Nanobody variants against a putative gamma-glutamylcyclotransferase from Moorella

Target sequence: MLKQEKIPIFVYGTLMSIHSNRMRSLGGDGPYLGVLHGYAIYQVAYDFPGIVPEPGGKVMGEVFYIPQQAFASLDRYEGVPDLYRREEAEVEMARGGTVRAQVYVWNGGPEGRKIPFSEQPWRPKV

Starting nanobody (VHH) sequence: EVQLVESGGGVVQPGGSLRLSCAASGFTLGRDLLYWYRQAAGIERELIASIITEYRTNYVKSVKGRFTISRDNSENTMYLQMNSLRAEDTGLYYCAKRPAVRIPGTSGIRLGNTYWGQGTLVTVSS

Computed backbone of the complex, before any changes:
Amino acid sequence: MLKQEKIPIFVYGTLMSIHSNRMRSLGGDGPYLGVLHGYAIYQVAYDFPGIVPEPGGKVMGEVFYIPQQAFASLDRYEGVPDLYRREEAEVEMARGGTVRAQVYVWNGGPEGRKIPFSEQPWRPKV
Amino acid sequence: EVQLVESGGGVVQPGGSLRLSCAASGFTLGRDLLYWYRQAAGIERELIASIITEYRTNYVKSVKGRFTISRDNSENTMYLQMNSLRAEDTGLYYCAKRPAVRIPGTSGIRLGNTYWGQGTLVTVSS
Repeated sequence: MLKQEKIPIFVYGTLMSIHSNRMRSLGGDGPYLGVLHGYAIYQVAYDFPGIVPEPGGKVMGEVFYIPQQAFASLDRYEGVPDLYRREEAEVEMARGGTVRAQVYVWNGGPEGRKIPFSEQPWRPKV
Repeated sequence: EVQLVESGGGVVQPGGSLRLSCAASGFTLGRDLLYWYRQAAGIERELIASIITEYRTNYVKSVKGRFTISRDNSENTMYLQMNSLRAEDTGLYYCAKRPAVRIPGTSGIRLGNTYWGQGTLVTVSS
């Protein structure tokens, strides 16, 4: 019997639990609230955000633990490698400690309105 | 020259259905971000549906479950299937696209300017 490994992923946009059932549909455990440091979140398009590396930046979001095989469908969802790239980063967990999680990072530059931490977590317009 | 041409609008009774088409020329719909907007009289144009990637579509609440956005790359055409139409769906419907362009000499991208069609009128009345 093969033991299914679950991998932490940090989501901050349309995949968050308040916007989507996709993480749970992929067999994910969560959400667990967290803050990603060293990145800033921008409204890169009308209906979705993106994050880019930025010293001192903060991004509020959620960690899920999903099966490793789920990343293929998520990469297609996120338009890897064109729109986003997937990389590993440390997430400060609201319940304490840190987790190295997979995260989708925008492949463009810092474009669109920067979303201050006081307005996070990201929400779509109406 | 890039052009988007909408068709399929008309007069329909409440509860009826229409399928709008958006034919593209001068580019392929491929990896571009694709949208449907609508504009009722006296109101600003509003986004109603989008295709971001093959697996990522978004809808505003007022049309979710009733409208379906899709594309057929072999015909270079995007569609909006509109079911269970209501009087408040009356308006001018625009397709739009926004290119995702790789920045030469880098792995980065940028989103280009939005290209608009001319619109097709949908009237829902008894």

The target site combines aromatic and aliphatic surfaces (Phe48, Tyr77, Leu83, Trp106) with acidic side chains (Asp47, Glu78, Asp82). The binder's CDR2 loop meets the helical stretch at target Arg76 to Glu78, while CDR3 reaches target Asp82 and the region around Trp106. Numbering is sequential along each chain and follows no antibody scheme.

All structures and outcomes here are computed predictions rather than measurements. Each round is compared with the working design, the best so far, which begins as the starting sequence.

Problem 1. Does T53K with R110N weaken binding?

Solution. Yes, it is predicted to. Binder Thr53 in CDR2 hydrogen-bonds to the backbone of target Arg76 and Tyr77, while binder Arg110 in CDR3 only grazes target Glu111. Lysine may be too long for threonine's place, but the variant has no reliable pose and neither swap is isolated.

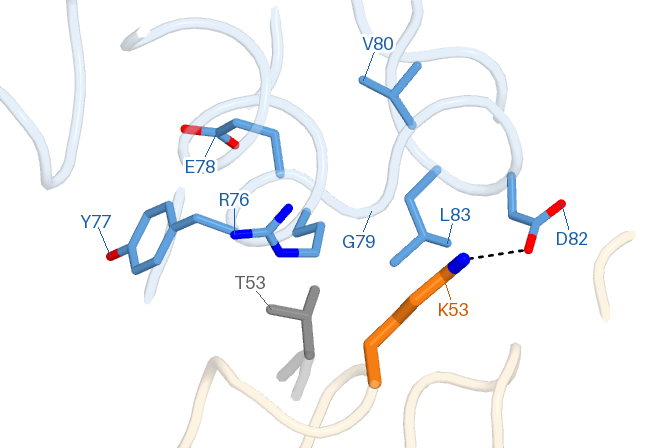
T53K is shown near target Arg76 and Tyr77, with the old side chain gray, the new one orange and target residues blue. In every panel, a dashed line is a polar contact in that particular model; only those that persist from model to model count as bonds in the text.

Problem 2. Would I109Y be a gain or a loss for binding?

Solution. A large predicted loss. Binder Ile109 in CDR3 nestles among target Asp82, Leu83, Trp106, Asn107 and Gly108, pairing backbones with Asn107. The variant cannot be placed confidently, but tyrosine's ring may be too bulky here.

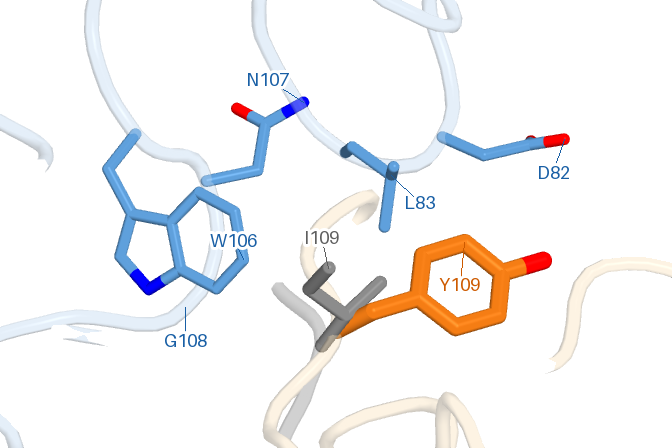
I109Y is shown with target Leu83, Trp106 and Asn107.

Problem 3. Does I109N favour binding or disfavour it?

Solution. Disfavours it, in the model. Asparagine is near isoleucine's size but polar, so it probably suits target Leu83 and Trp106 less well. Its own contacts are uncertain.

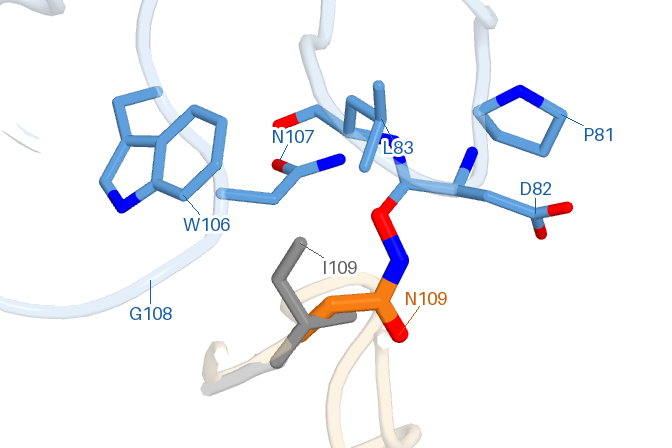
I109N is shown with target Asp82, Leu83 and Trp106.

Problem 4. Is R56G with I109R a help, a hindrance or neither?

Solution. A major predicted hindrance. Binder Arg56 in CDR2 forms a salt bridge with target Glu78, hydrogen-bonds to Thr14 and lies against Tyr77. Glycine removes that side chain, while I109R brings charge to a largely nonpolar niche. No dependable pose emerges, and either swap could be responsible.

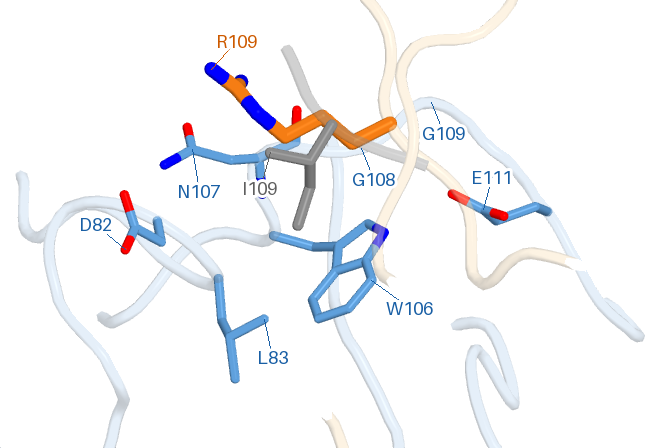
I109R is laid onto the earlier design's pose near target Asp82, Leu83 and Trp106.

Problem 5. Should I prioritize L111Y when choosing binders to make?

Solution. No, predicted binding falls. Binder Leu111 in CDR3 rests against target Trp106. A larger, stiffer tyrosine may fit that ring poorly, though its placement is unresolved.

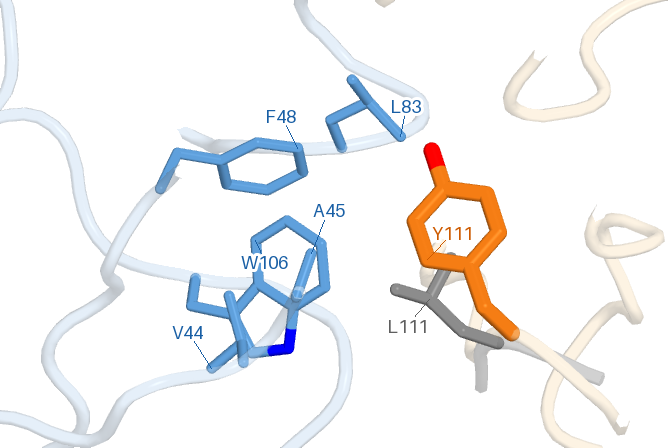
L111Y is shown with target Val44, Phe48 and Trp106.

Problem 6. Does R98I with A100L weaken binding?

Solution. No, the pair strengthens predicted binding and enters the working design. In CDR3, binder Ala100 hardly reaches target Leu83, whereas leucine packs against both Leu83 and Asp82. Binder Arg98 only brushes target Val44 and Ala45, and its replacement makes no lasting contact. Binder Tyr35 also gains a hydrogen bond to target Asp47. Better filling is a plausible cause, but neither swap is tested alone.

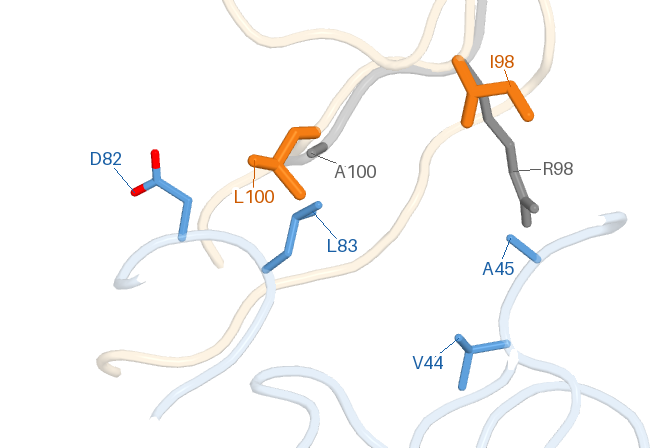
A100L and R98I are shown with target Val44, Ala45, Asp82 and Leu83.

Problem 7. Would T53Q be a gain or a loss?

Solution. A predicted loss. Glutamine touches target Gly79 and Leu83 but gives up threonine's hydrogen bonds to the helix backbone. Other losses include binder Arg102's salt bridge with target Asp82 and binder Ile109's backbone bond to target Asn107. A short hydroxyl side chain seems to suit this spot better.

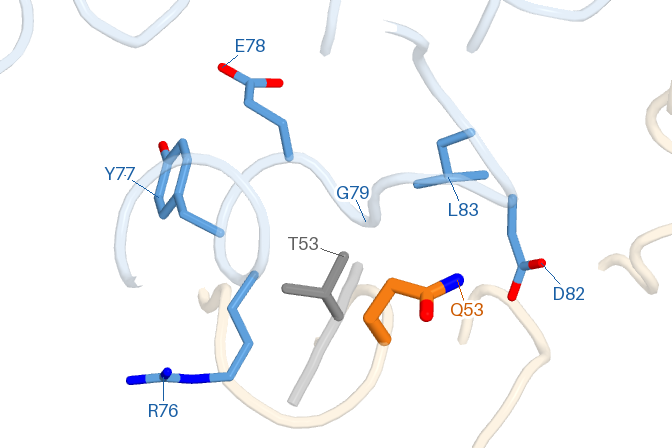
T53Q is shown with target Arg76, Tyr77, Gly79 and Leu83.

Problem 8. Does R31H with R56F favour binding or disfavour it?

Solution. It strongly disfavours modelled binding. Binder Arg31 in CDR1 pairs with target Asp82, as binder Arg56 does with target Glu78. Phenylalanine and mostly neutral histidine are unlikely to replace these salt bridges. The variant has no trustworthy pose, and each swap's share is unknown.

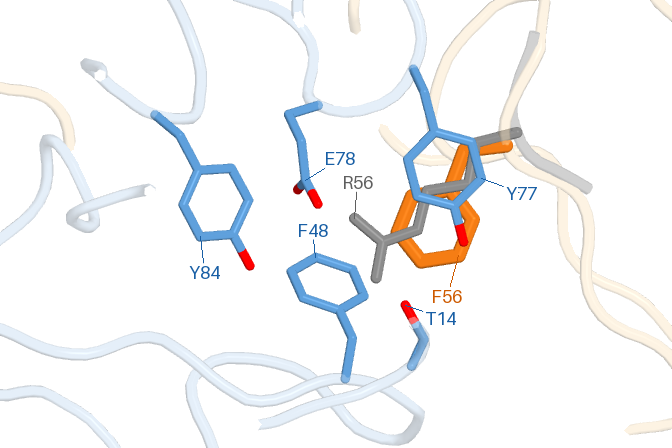
R56F is shown with target Thr14, Tyr77 and Glu78.

Problem 9. What is your verdict on R102H with L111H: a help, a hindrance or neither?

Solution. A severe predicted hindrance. These CDR3 swaps replace the arginine paired with target Asp82 and the leucine against target Trp106. Histidine is probably too weakly charged for one role and too polar for the other, but there is no clear pose to check.

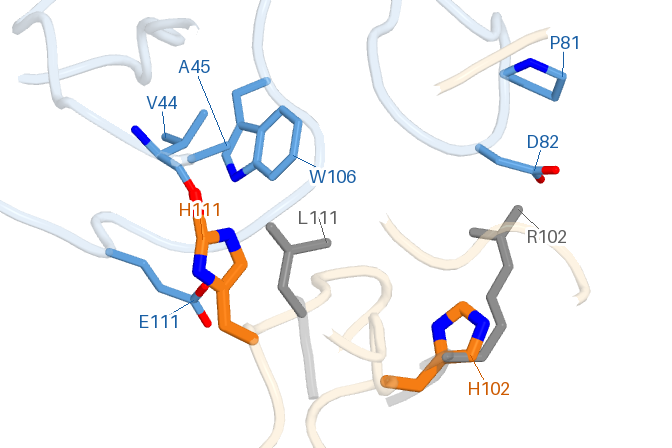
L111H and R102H are shown with target Asp82 and Trp106.

Problem 10. Should I prioritize Y55F with N58E?

Solution. No particular reason; predicted binding is about the same, and the working design stays. In CDR2, binder Phe55 lies against target Arg76 as tyrosine does, suggesting the hydroxyl is dispensable. Binder residue 58 trades a hydrogen bond to target Asp47 for one to Tyr77, and binder Arg56 loses contact with target Phe48. The effects could be small or could cancel.

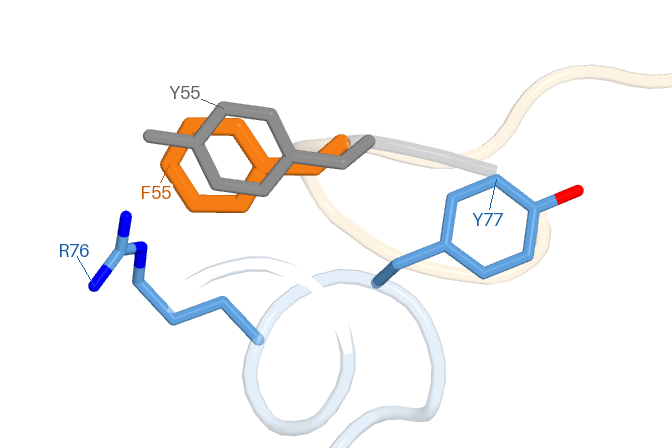
Y55F is shown with target Arg76 and Tyr77.

Problem 11. Does L100V with S107G weaken binding?

Solution. No, computed binding strengthens, and both CDR3 swaps are kept. Binder Val100 stays against target Leu83 but no longer packs against Asp82. Binder Gly107 skims target Asn107, where serine has no steady contact. These contacts do not explain the gain, though glycine may let the loop bend more easily.

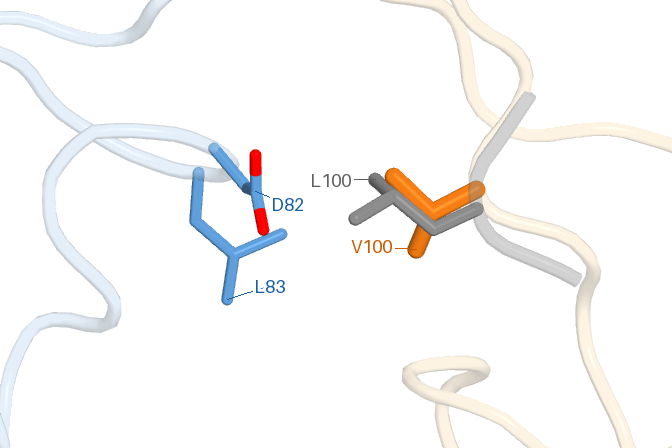
L100V is shown with target Asp82 and Leu83.

Problem 12. Would I109L be a gain or a loss?

Solution. A loss, by prediction. Leucine still meets target Leu83, Trp106 and Asn107 and adds Gly108, but the backbone bond to Asn107 disappears. Hydrophobicity alone seems insufficient, and isoleucine's branching close to the backbone may help set the loop's shape.

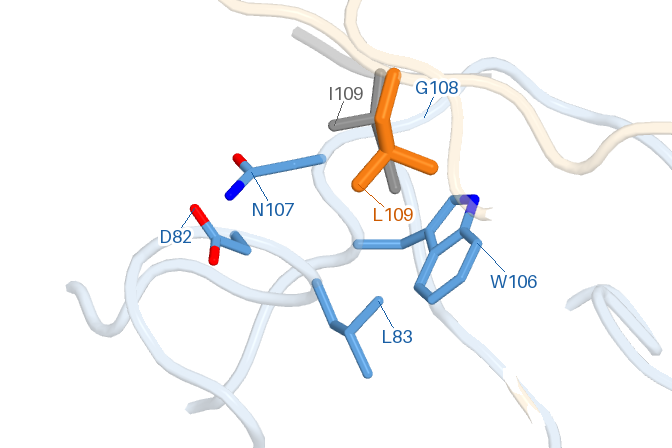
I109L is shown with target Leu83, Trp106 and Asn107.

Problem 13. Does R56I favour binding or disfavour it?

Solution. It heavily disfavours predicted binding. Isoleucine's side chain can supply neither arginine's salt bridge with target Glu78 nor its hydrogen bond to Thr14. That is the likely cost, although the variant's pose is uncertain.

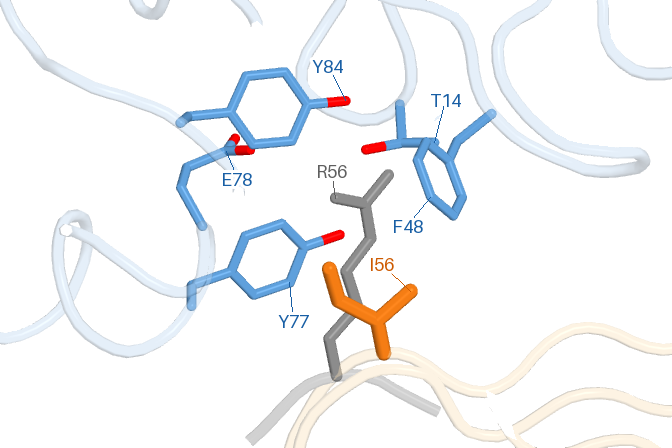
R56I is shown with target Thr14, Phe48 and Glu78.

Problem 14. Is R56L a help, a hindrance or neither?

Solution. A large hindrance in the model. Leucine retains contact with target Tyr77 but loses Thr14, Phe48 and Glu78. The pose shifts, and binder Thr53 loses its bond to the backbone of target Arg76. Nonpolar contact apparently cannot replace arginine's reach and charge.

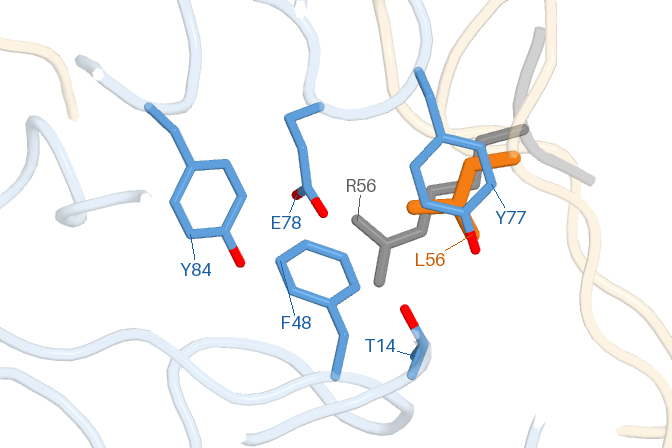
R56L is shown with target Phe48, Tyr77 and Glu78.

Problem 15. Should I prioritize G108R?

Solution. Yes, predicted binding rises, and the swap joins the working design. Binder Gly108 in CDR3 scarcely meets target Asn107, whereas arginine packs against it and hydrogen-bonds to the backbone of target Asn107 and Gly108. Binder Gly107 gains a backbone hydrogen bond to target Asn107, and binder Ile109 regains contact with target Asp82. These gains seem to outweigh any repulsion from nearby target Arg85.

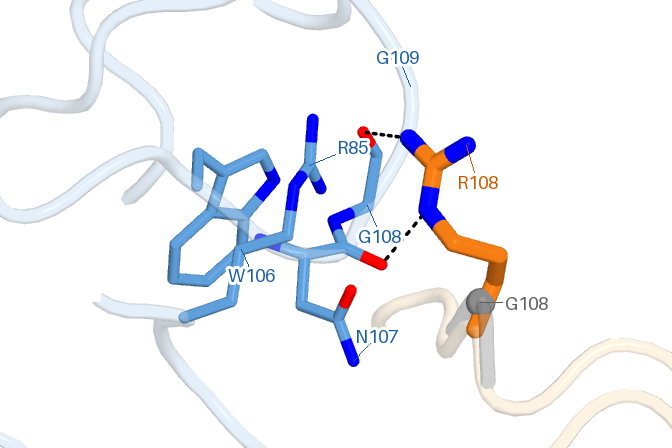
G108R is shown with target Arg85, Asn107 and Gly108.

Problem 16. Does R102H with I109K weaken binding?

Solution. Yes, predicted binding drops sharply. Binder His102 loses arginine's salt bridge with target Asp82. Binder Lys109 forms its own bridge there, but abandons the packing against target Trp106, Asn107 and Gly108, and its backbone bond moves from Asn107 to Gly108. Binder Gly107's hydrogen bond also goes. The replacement bridge apparently cannot cover the combined losses.

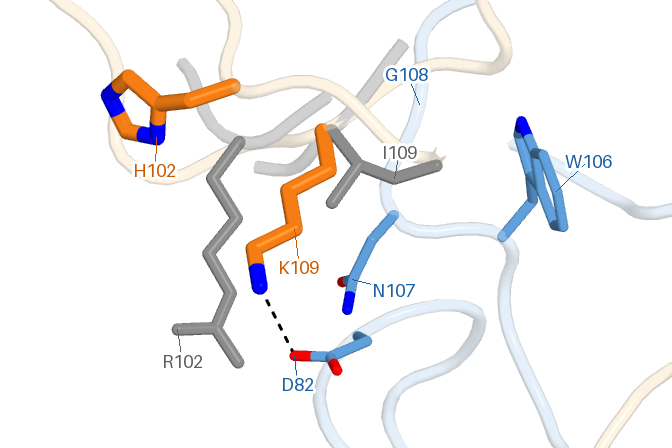
I109K and R102H are shown with target Asp82, Trp106 and Asn107.

Problem 17. Would Y55A with I109N be a gain or a loss?

Solution. A large predicted loss. Binder Ala55 still touches target Arg76 and adds Tyr77. Binder Asn109 keeps the backbone pairing with target Asn107 and bonds to the backbone of Asp82, but loses isoleucine's packing. Binder Arg102's salt bridge and Gly107's hydrogen bond vanish too. I109N is unfavourable alone in round 3, so it probably contributes; the part played by Y55A is unclear.

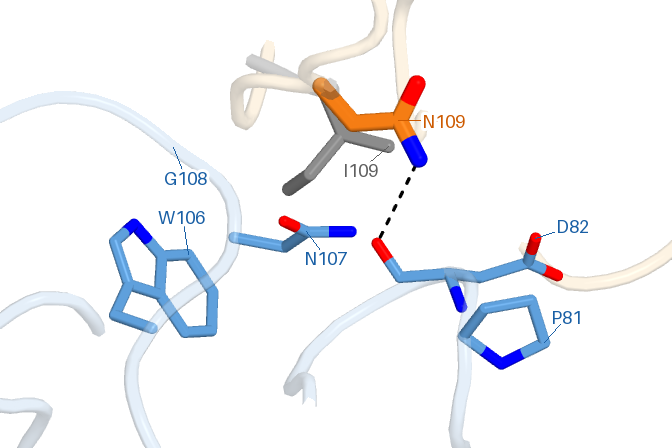
I109N is shown with target Asp82, Trp106 and Asn107.

The best design overall carries R98I, A100V (by way of leucine), S107G and G108R. It ranks far above the start in predicted binding, and its interface is modelled with confidence.

Final sequence: EVQLVESGGGVVQPGGSLRLSCAASGFTLGRDLLYWYRQAAGIERELIASIITEYRTNYVKSVKGRFTISRDNSENTMYLQMNSLRAEDTGLYYCAKIPVVRIPGTGRIRLGNTYWGQGTLVTVSS

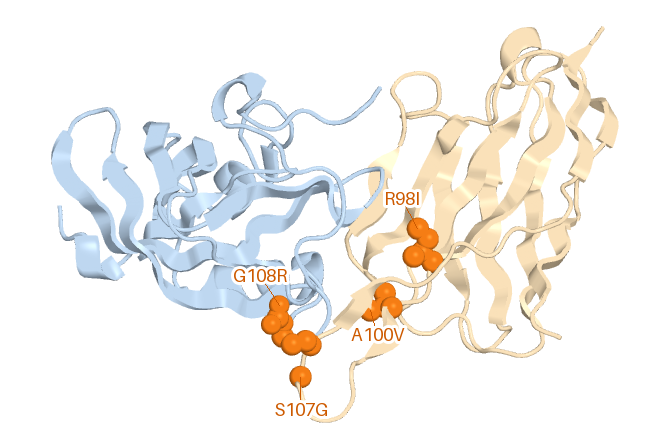
The final complex is shown with the target pale blue, the binder pale orange and side chains that differ from the start as orange spheres.

Against this target, the predictions favour arginine at binder position 56, reaching target Glu78 and Thr14, and isoleucine at binder position 109, against target Trp106 and Asn107. They also prefer a short threonine at binder 53 for the target's helix backbone, leucine at binder 111 for target Trp106, and arginine over glycine at binder 108 for the neighbouring target loop. Evidence from paired swaps alone supports arginines at binder 31 and 102 facing target Asp82, valine at binder 100 against target Leu83, and binder Ile98 and Gly107. On the binder, the predictions argue against nonpolar replacements at 56, long polar side chains at 53, rings at 111, and aromatic, polar or charged residues at 109, where even leucine falls short.